Engineer: What is the target?

Analyst: It is a bacterial addiction module toxin of the HicA family. The site spans strand residues, a neighbouring loop and parts of the helices. All structures and effects on binding here are a model's predictions, presumably reasonable but not measured.

Engineer: The target sequence is: MPKRLNAREIEAFLKKGGFVLVSQEGSHRKWMNRSTGRMVIVPMHQGKELPIGTMMSIIKGSGLSKDFFGL

The starting antibody Fv is: VH: QVQLQQSGAELVRPGTSVKMSCKAAGYTSTEFFMGWIKQRPGHGLEWIGDIYPEKGATNYNEKFKVKATLTADTSSVTAYMQLSSLTSEDSAIYYCTRWEPGGRVYWGQGTLVTVSA VL: DIVMTQSPSSLAMSVGQKVTLSCKSSQSLYHSGIKKNSLAWYQQKPGQSPKMLVYFASNRASGVPDRFIGSGSGTDFTLTISSVQAEDLADYFCQQSFSSTLTFGAGTKLELK

The two are predicted to dock like this:
Amino acid sequence: MPKRLNAREIEAFLKKGGFVLVSQEGSHRKWMNRSTGRMVIVPMHQGKELPIGTMMSIIKGSGLSKDFFGL
Amino acid sequence: QVQLQQSGAELVRPGTSVKMSCKAAGYTSTEFFMGWIKQRPGHGLEWIGDIYPEKGATNYNEKFKVKATLTADTSSVTAYMQLSSLTSEDSAIYYCTRWEPGGRVYWGQGTLVTVSA
Amino acid sequence: DIVMTQSPSSLAMSVGQKVTLSCKSSQSLYHSGIKKNSLAWYQQKPGQSPKMLVYFASNRASGVPDRFIGSGSGTDFTLTISSVQAEDLADYFCQQSFSSTLTFGAGTKLELK
């Protein structure tokens, strides 16, 4: 089965990759990288894996590689 | 063009608190990160944390999360750092910084804090 | 935390000599999506705040003389001063911003003979 991450796991990797949380609107959390200026939004659905399209969109928007996330 | 104006030097007693400021002169936007860095002789430069003033979101170095409290006033575009329970280990120069998109960083002139019995 | 290791700790040079300063990180600082390394070099003269010389490992900051040359990728970075000038007496620090926890090297002190 293709590996998928939940929102907490994604955010842990984003933090290791230089992203910081800057705001939250409802279940959507905005993360920004100070040096690169990249921004991603993580939908928080407690305990659930992200849909694969959403997960890959966050990874692409982050500018970090799939292997950085253990994928 | 980028000017960070920090508050003046502080001479304080152990066990007290101090609050310093950093005004982002010439800025009207609060959608940028402001950070704080500690410098002591022999200990180099240590990042304390940063704040995104628009929403007040903070990110702390774990080492400093009990020692330091970061706040901001969006109307004056001013960041604040409060240091609590001061000891001699807190005697240092404290710099504020501002991140530009694209990786550039600007530094204030520093605030000297001297903790003396 | 990402450990930043600088070498040498100090050196003394004559005006006009080439200087190479080393900075090594405990993990890669490379962002493959933007093809850049989150590594900066700072100069700090006595009694002054640090001044950024280089960002993204090799981009010279505005107003910095072209004798300051940043290079390297991944975990190994250098700052080269192609012909040292008297005003280059300072401490030089590298700093990573790859992680949300920022860390600095211990610095290299450059002294002039």

Numbering is sequential along each chain. Binder residues carry VH or VL, and the rest are the target's. The first round tries VH F33Y in CDR-H1, where phenylalanine rests against V20, V22, M32 and R34. What happens?

Analyst: The replacement is expected to hurt, so the starting design stays. No reliable pose emerges, but the added hydroxyl may fit poorly on this largely nonpolar patch.

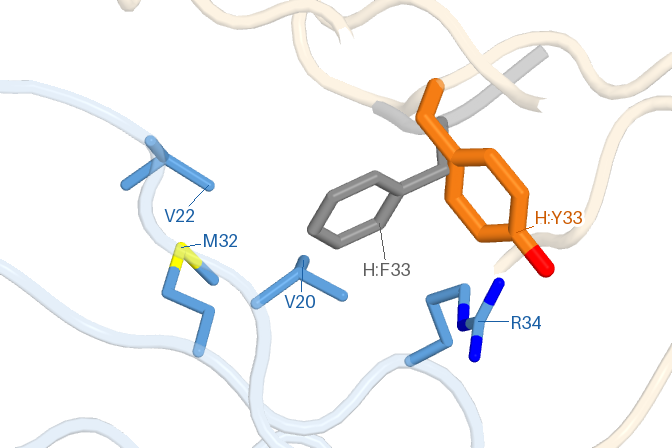
VH F33Y is overlaid on the earlier pose beside target V20, V22, M32 and R34, with the old side chain gray, the new one orange and the target blue. The close-ups each come from a single predicted structure, whose polar contacts are dashed; some don't hold up in repeat predictions, and the text doesn't count them.

Engineer: What about VH F33D on that patch, with VL S38T in CDR-L1, where serine only grazes S35?

Analyst: Predicted affinity falls sharply, and neither is kept. The pose is again uncertain. Putting a charge against valines and methionine is probably costly, though the threonine may contribute.

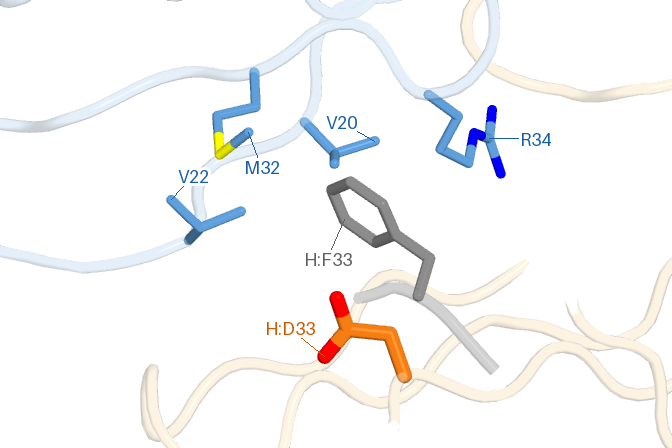
VH F33D is overlaid on the earlier pose near target V20, V22, M32 and R34.

Engineer: Next come VL I34E in CDR-L1 and VL S99D in CDR-L3. The isoleucine lies against T36 and R38, and the serine's backbone hydrogen-bonds to R34.

Analyst: The modelled interface improves, making this the best design so far. VL E34 keeps both contacts and adds a salt bridge to R38, while VL D99 trades its hydrogen bond for contact with K16. Acids plausibly suit these basic neighbours, though their shares cannot be separated.

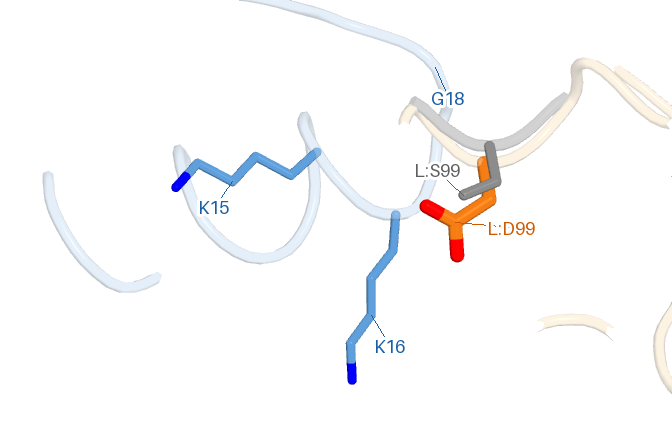
VL S99D is shown with target K15, K16 and G18.

Engineer: And VL H31F in CDR-L1? The histidine touches T36, G63 and L64 and hydrogen-bonds to the backbone of S62 and G63.

Analyst: Predicted affinity increases, and the replacement carries forward. Phenylalanine gives up those hydrogen bonds and sits against G17, T36 and L64, while VL D99 gains a salt bridge to K16. Nonpolar packing seems worth more here than the histidine's polar contacts.

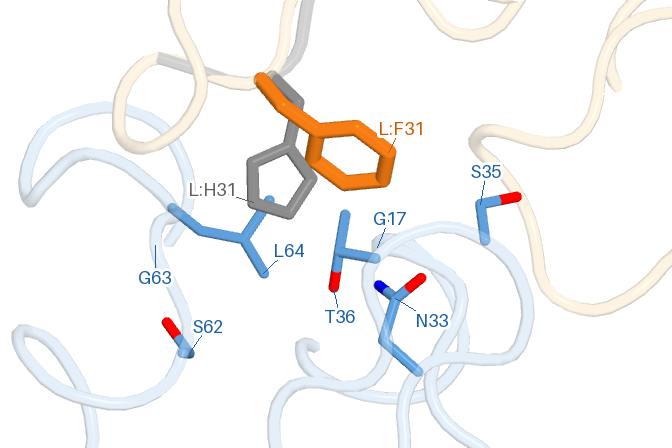
VL H31F is shown among target G17, N33, S35, T36, S62, G63 and L64.

Engineer: Suppose VL F31H takes that ring off G17, T36 and L64, and VL E34L replaces the glutamate bridging to R38.

Analyst: The pair is predicted to be very harmful and is dropped. Histidine only brushes its neighbours, and leucine touches T36 and R38 without the salt bridge. Looser packing and the lost charge probably both matter.

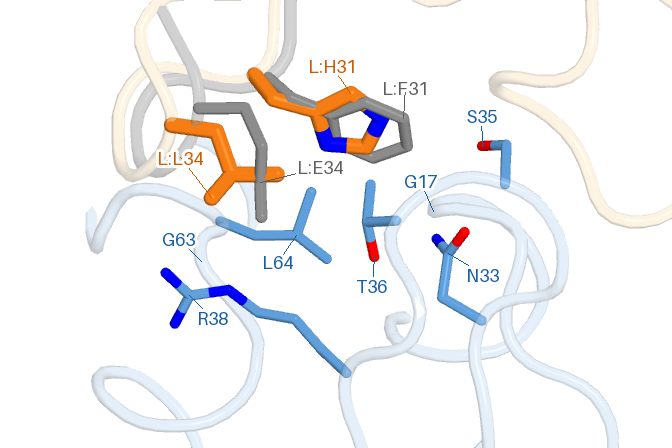
VL F31H and VL E34L appear with target G17, N33, S35, T36, R38, G63 and L64.

Engineer: How about VH F33L with VL F98L? The first ring covers V20, V22, M32 and R34. The second, in CDR-L3, meets G17, L64 and F68, with a backbone hydrogen bond to G18.

Analyst: The modelled interface deteriorates, so both phenylalanines stay. VH L33 misses V22, and VL L98 keeps only the backbone bond. Leucine appears too small to cover what the rings do.

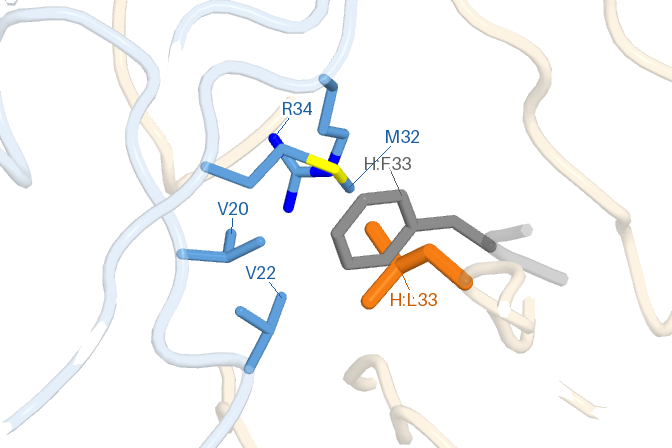
VH F33L is shown against target V20, V22, M32 and R34.

Engineer: Now take VH P101N in CDR-H3, where proline hardly reaches S35, and VL E34G, at the residue contacting T36 and R38.

Analyst: Predicted affinity decreases, and the best design so far stands. Asparagine finds no lasting contact, and glycine scarcely touches R38. The missing salt bridge is a likely cause, although losing proline could also loosen its loop.

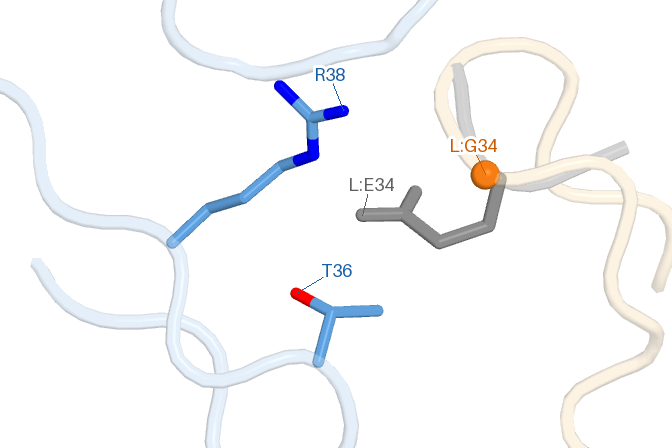
VL E34G is shown near target T36 and R38.

Engineer: What of VH E100G and VL S100Q? The CDR-H3 glutamate just skims R34. The CDR-L3 serine nestles against K15 and G18, hydrogen-bonding to K15's backbone and, through its own backbone, to R34.

Analyst: Together they are expected to hurt and are set aside. Glycine makes no stable contact. Glutamine keeps the backbone bonds, but its side chain bonds to F19's backbone instead of K15's, and the G18 contact goes. VL D99 also loses K16, so a longer side chain may displace this loop.

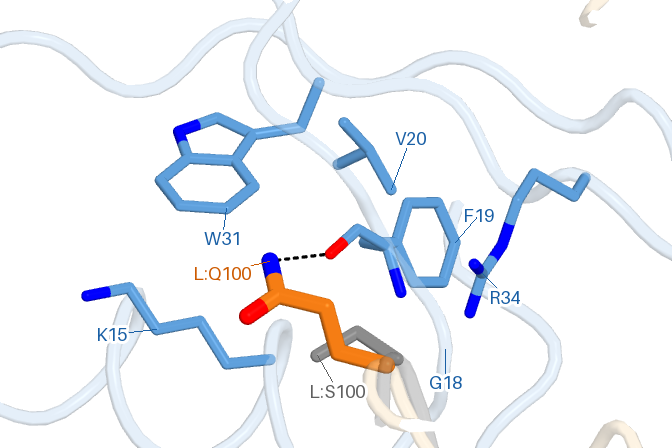
VL S100Q is shown with target K15, G18, F19, V20, W31 and R34.

Engineer: The next round combines VH K55L in CDR-H2, where lysine leans on S23, with VL S38L, at the serine grazing S35.

Analyst: Predicted affinity rises, and both join the best design so far. VH L55 settles on V22, while VL L38 remains marginal to S35. Nearby, VL F31 leaves G17 and picks up R38 and G63. Leucine beside valine is a sensible match, but the contacts don't reveal which replacement matters more.

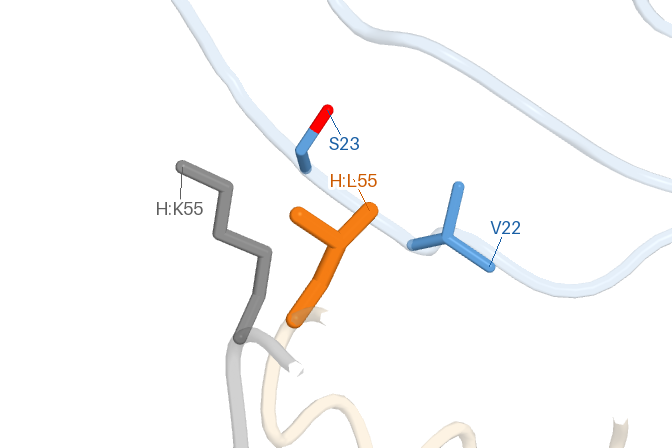
VH K55L is shown beside target V22 and S23.

Engineer: And VH Y52S with VL S100R? The CDR-H2 tyrosine lies on V22 and M32, and the serine still sits by K15, G18 and R34.

Analyst: The modelled interface deteriorates badly, so neither stays. VH S52 loses M32. VL R100 loses G18 and the hydrogen bonds to K15, and brings its positive charge close to that lysine. Repulsion and reduced packing could each contribute.

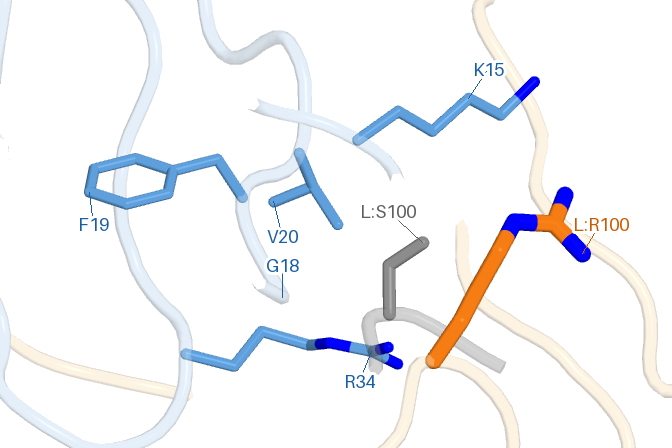
VL S100R is shown with target K15, G18, F19, V20 and R34.

Engineer: What if VL F31H comes with VL D99S? The ring now contacts T36, R38, G63 and L64, and the aspartate pairs with K16.

Analyst: Predicted affinity falls steeply, and both are discarded. Histidine retains only T36 and G63, and serine cannot form the salt bridge. This fits a preference for the nonpolar ring and the acid, without apportioning the loss.

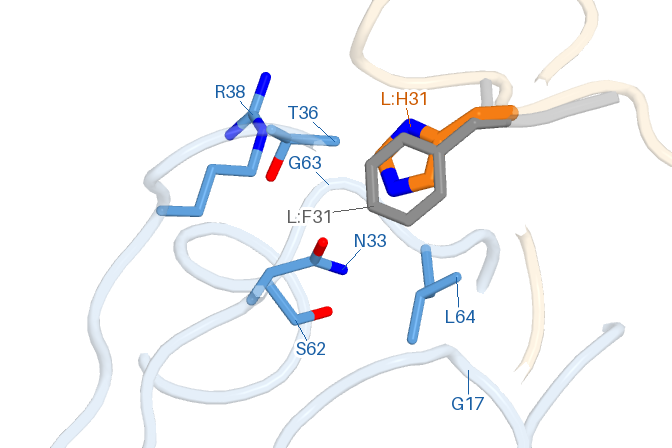
VL F31H is shown among target G17, N33, T36, R38, S62, G63 and L64.

Engineer: How does VL E34M fare alone? The glutamate still touches T36 and bridges to R38.

Analyst: It is predicted to be very harmful, so glutamate remains. Methionine keeps T36 but loses R38 altogether. With nothing else replaced, this is the clearest sign that the position needs negative charge, not simply a long side chain.

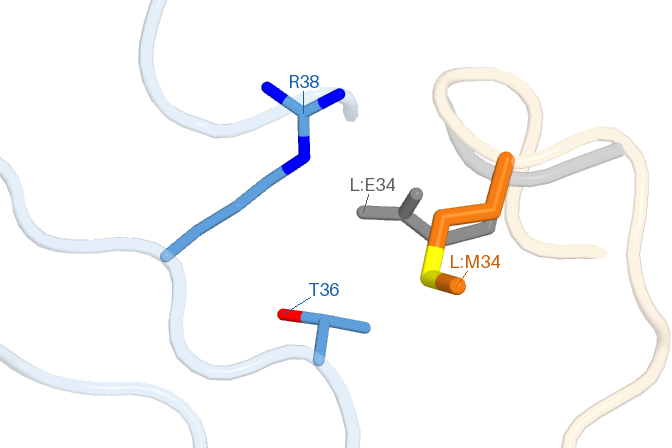
VL E34M is shown beside target T36 and R38.

Engineer: Then there are VL S32Y in CDR-L1 and VL S97I in CDR-L3. The first serine hydrogen-bonds to the backbone of G63 and S65, and the second to S35.

Analyst: These are expected to help, and both enter the best design so far. Tyrosine rests on S65, and isoleucine lies against S35 while bonding to it through the backbone. Broader packing may outweigh the serines' hydrogen bonds, though neither replacement is tried alone.

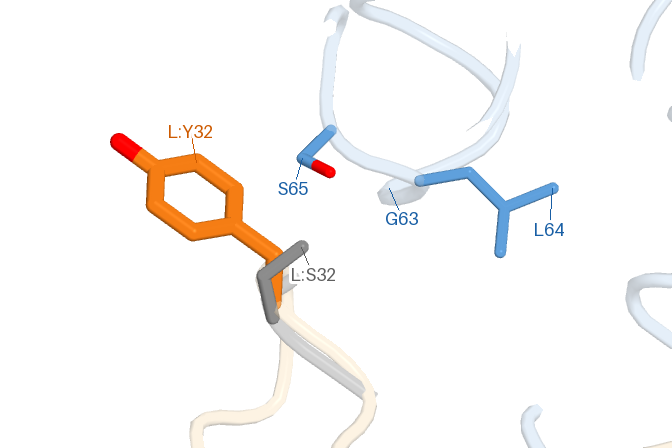
VL S32Y is shown with target G63, L64 and S65.

Engineer: What about VH F33Y, on the V20, V22, M32 and R34 patch, together with VL D99Q, at the K16 salt bridge?

Analyst: Predicted affinity decreases, and the pair is left out. Tyrosine keeps only R34, and VH Y52 loses M32. Glutamine touches K16 and makes a backbone bond to R34, but lacks the charge. The hydroxyl again seems unwelcome, and the lost bridge may add to the cost.

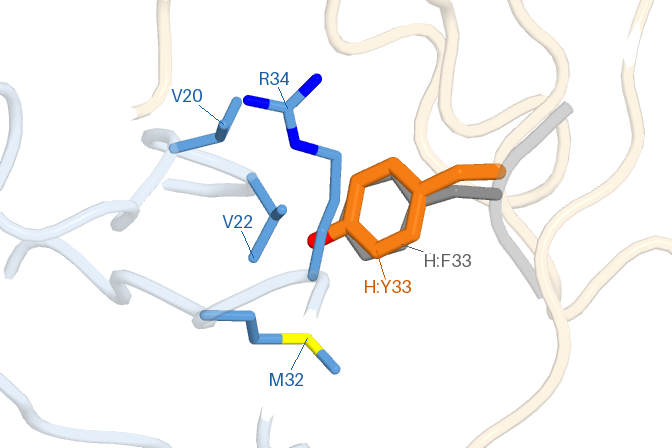
VH F33Y is shown near target V20, V22, M32 and R34.

Engineer: And VH F33V on the same patch, with VL Y32I, where tyrosine rests on S65?

Analyst: The modelled interface deteriorates greatly, so neither is adopted. Valine reaches only R34, and isoleucine merely brushes G63 and S65. Both probably lack the reach of the rings they replace.

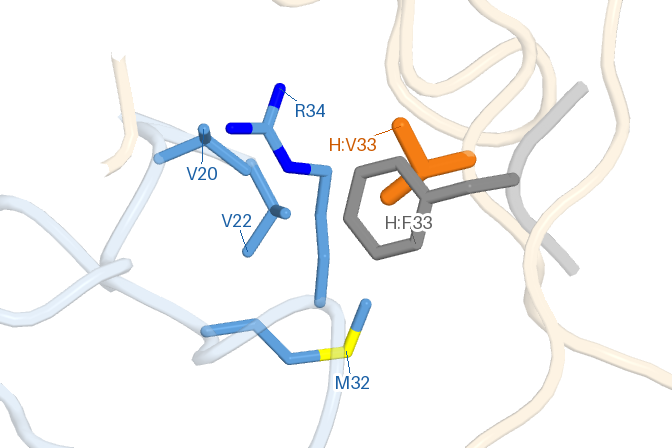
VH F33V is shown near target V20, V22, M32 and R34.

Engineer: Which design is best overall?

Analyst: It carries VH K55L and VL H31F, S32Y, I34E, S38L, S97I and S99D. Its predicted affinity is far higher than at the start, and its interface is modelled with confidence.

Its sequence is: VH: QVQLQQSGAELVRPGTSVKMSCKAAGYTSTEFFMGWIKQRPGHGLEWIGDIYPELGATNYNEKFKVKATLTADTSSVTAYMQLSSLTSEDSAIYYCTRWEPGGRVYWGQGTLVTVSA VL: DIVMTQSPSSLAMSVGQKVTLSCKSSQSLYFYGEKKNLLAWYQQKPGQSPKMLVYFASNRASGVPDRFIGSGSGTDFTLTISSVQAEDLADYFCQQIFDSTLTFGAGTKLELK

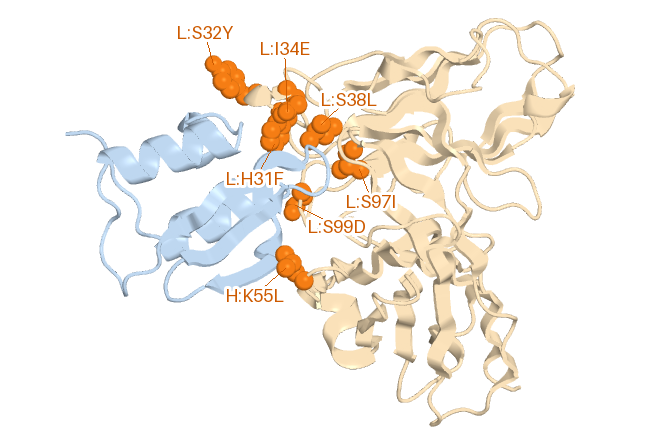
The final complex has the target in pale blue, the binder in pale orange and side chains differing from the start as orange spheres.

Engineer: So what does this target want from a binder?

Analyst: The predictions favor acids facing its basic residues: VL E34 at R38, VL D99 at K16 and, though never varied, VH D50 at R34. They favor phenylalanine at VH 33 over V20, V22 and M32, and at VL 31 against T36 and L64.

On evidence from paired replacements only, they also favor rings at VH 52, VL 32 and VL 98, leucine at VH 55, isoleucine at VL 97, and a small serine at VL 100 bonding to K15's backbone. They argue against polar or smaller side chains at VH 33, histidine at VL 31, neutral residues in place of the two VL acids, and bulk or positive charge beside K15.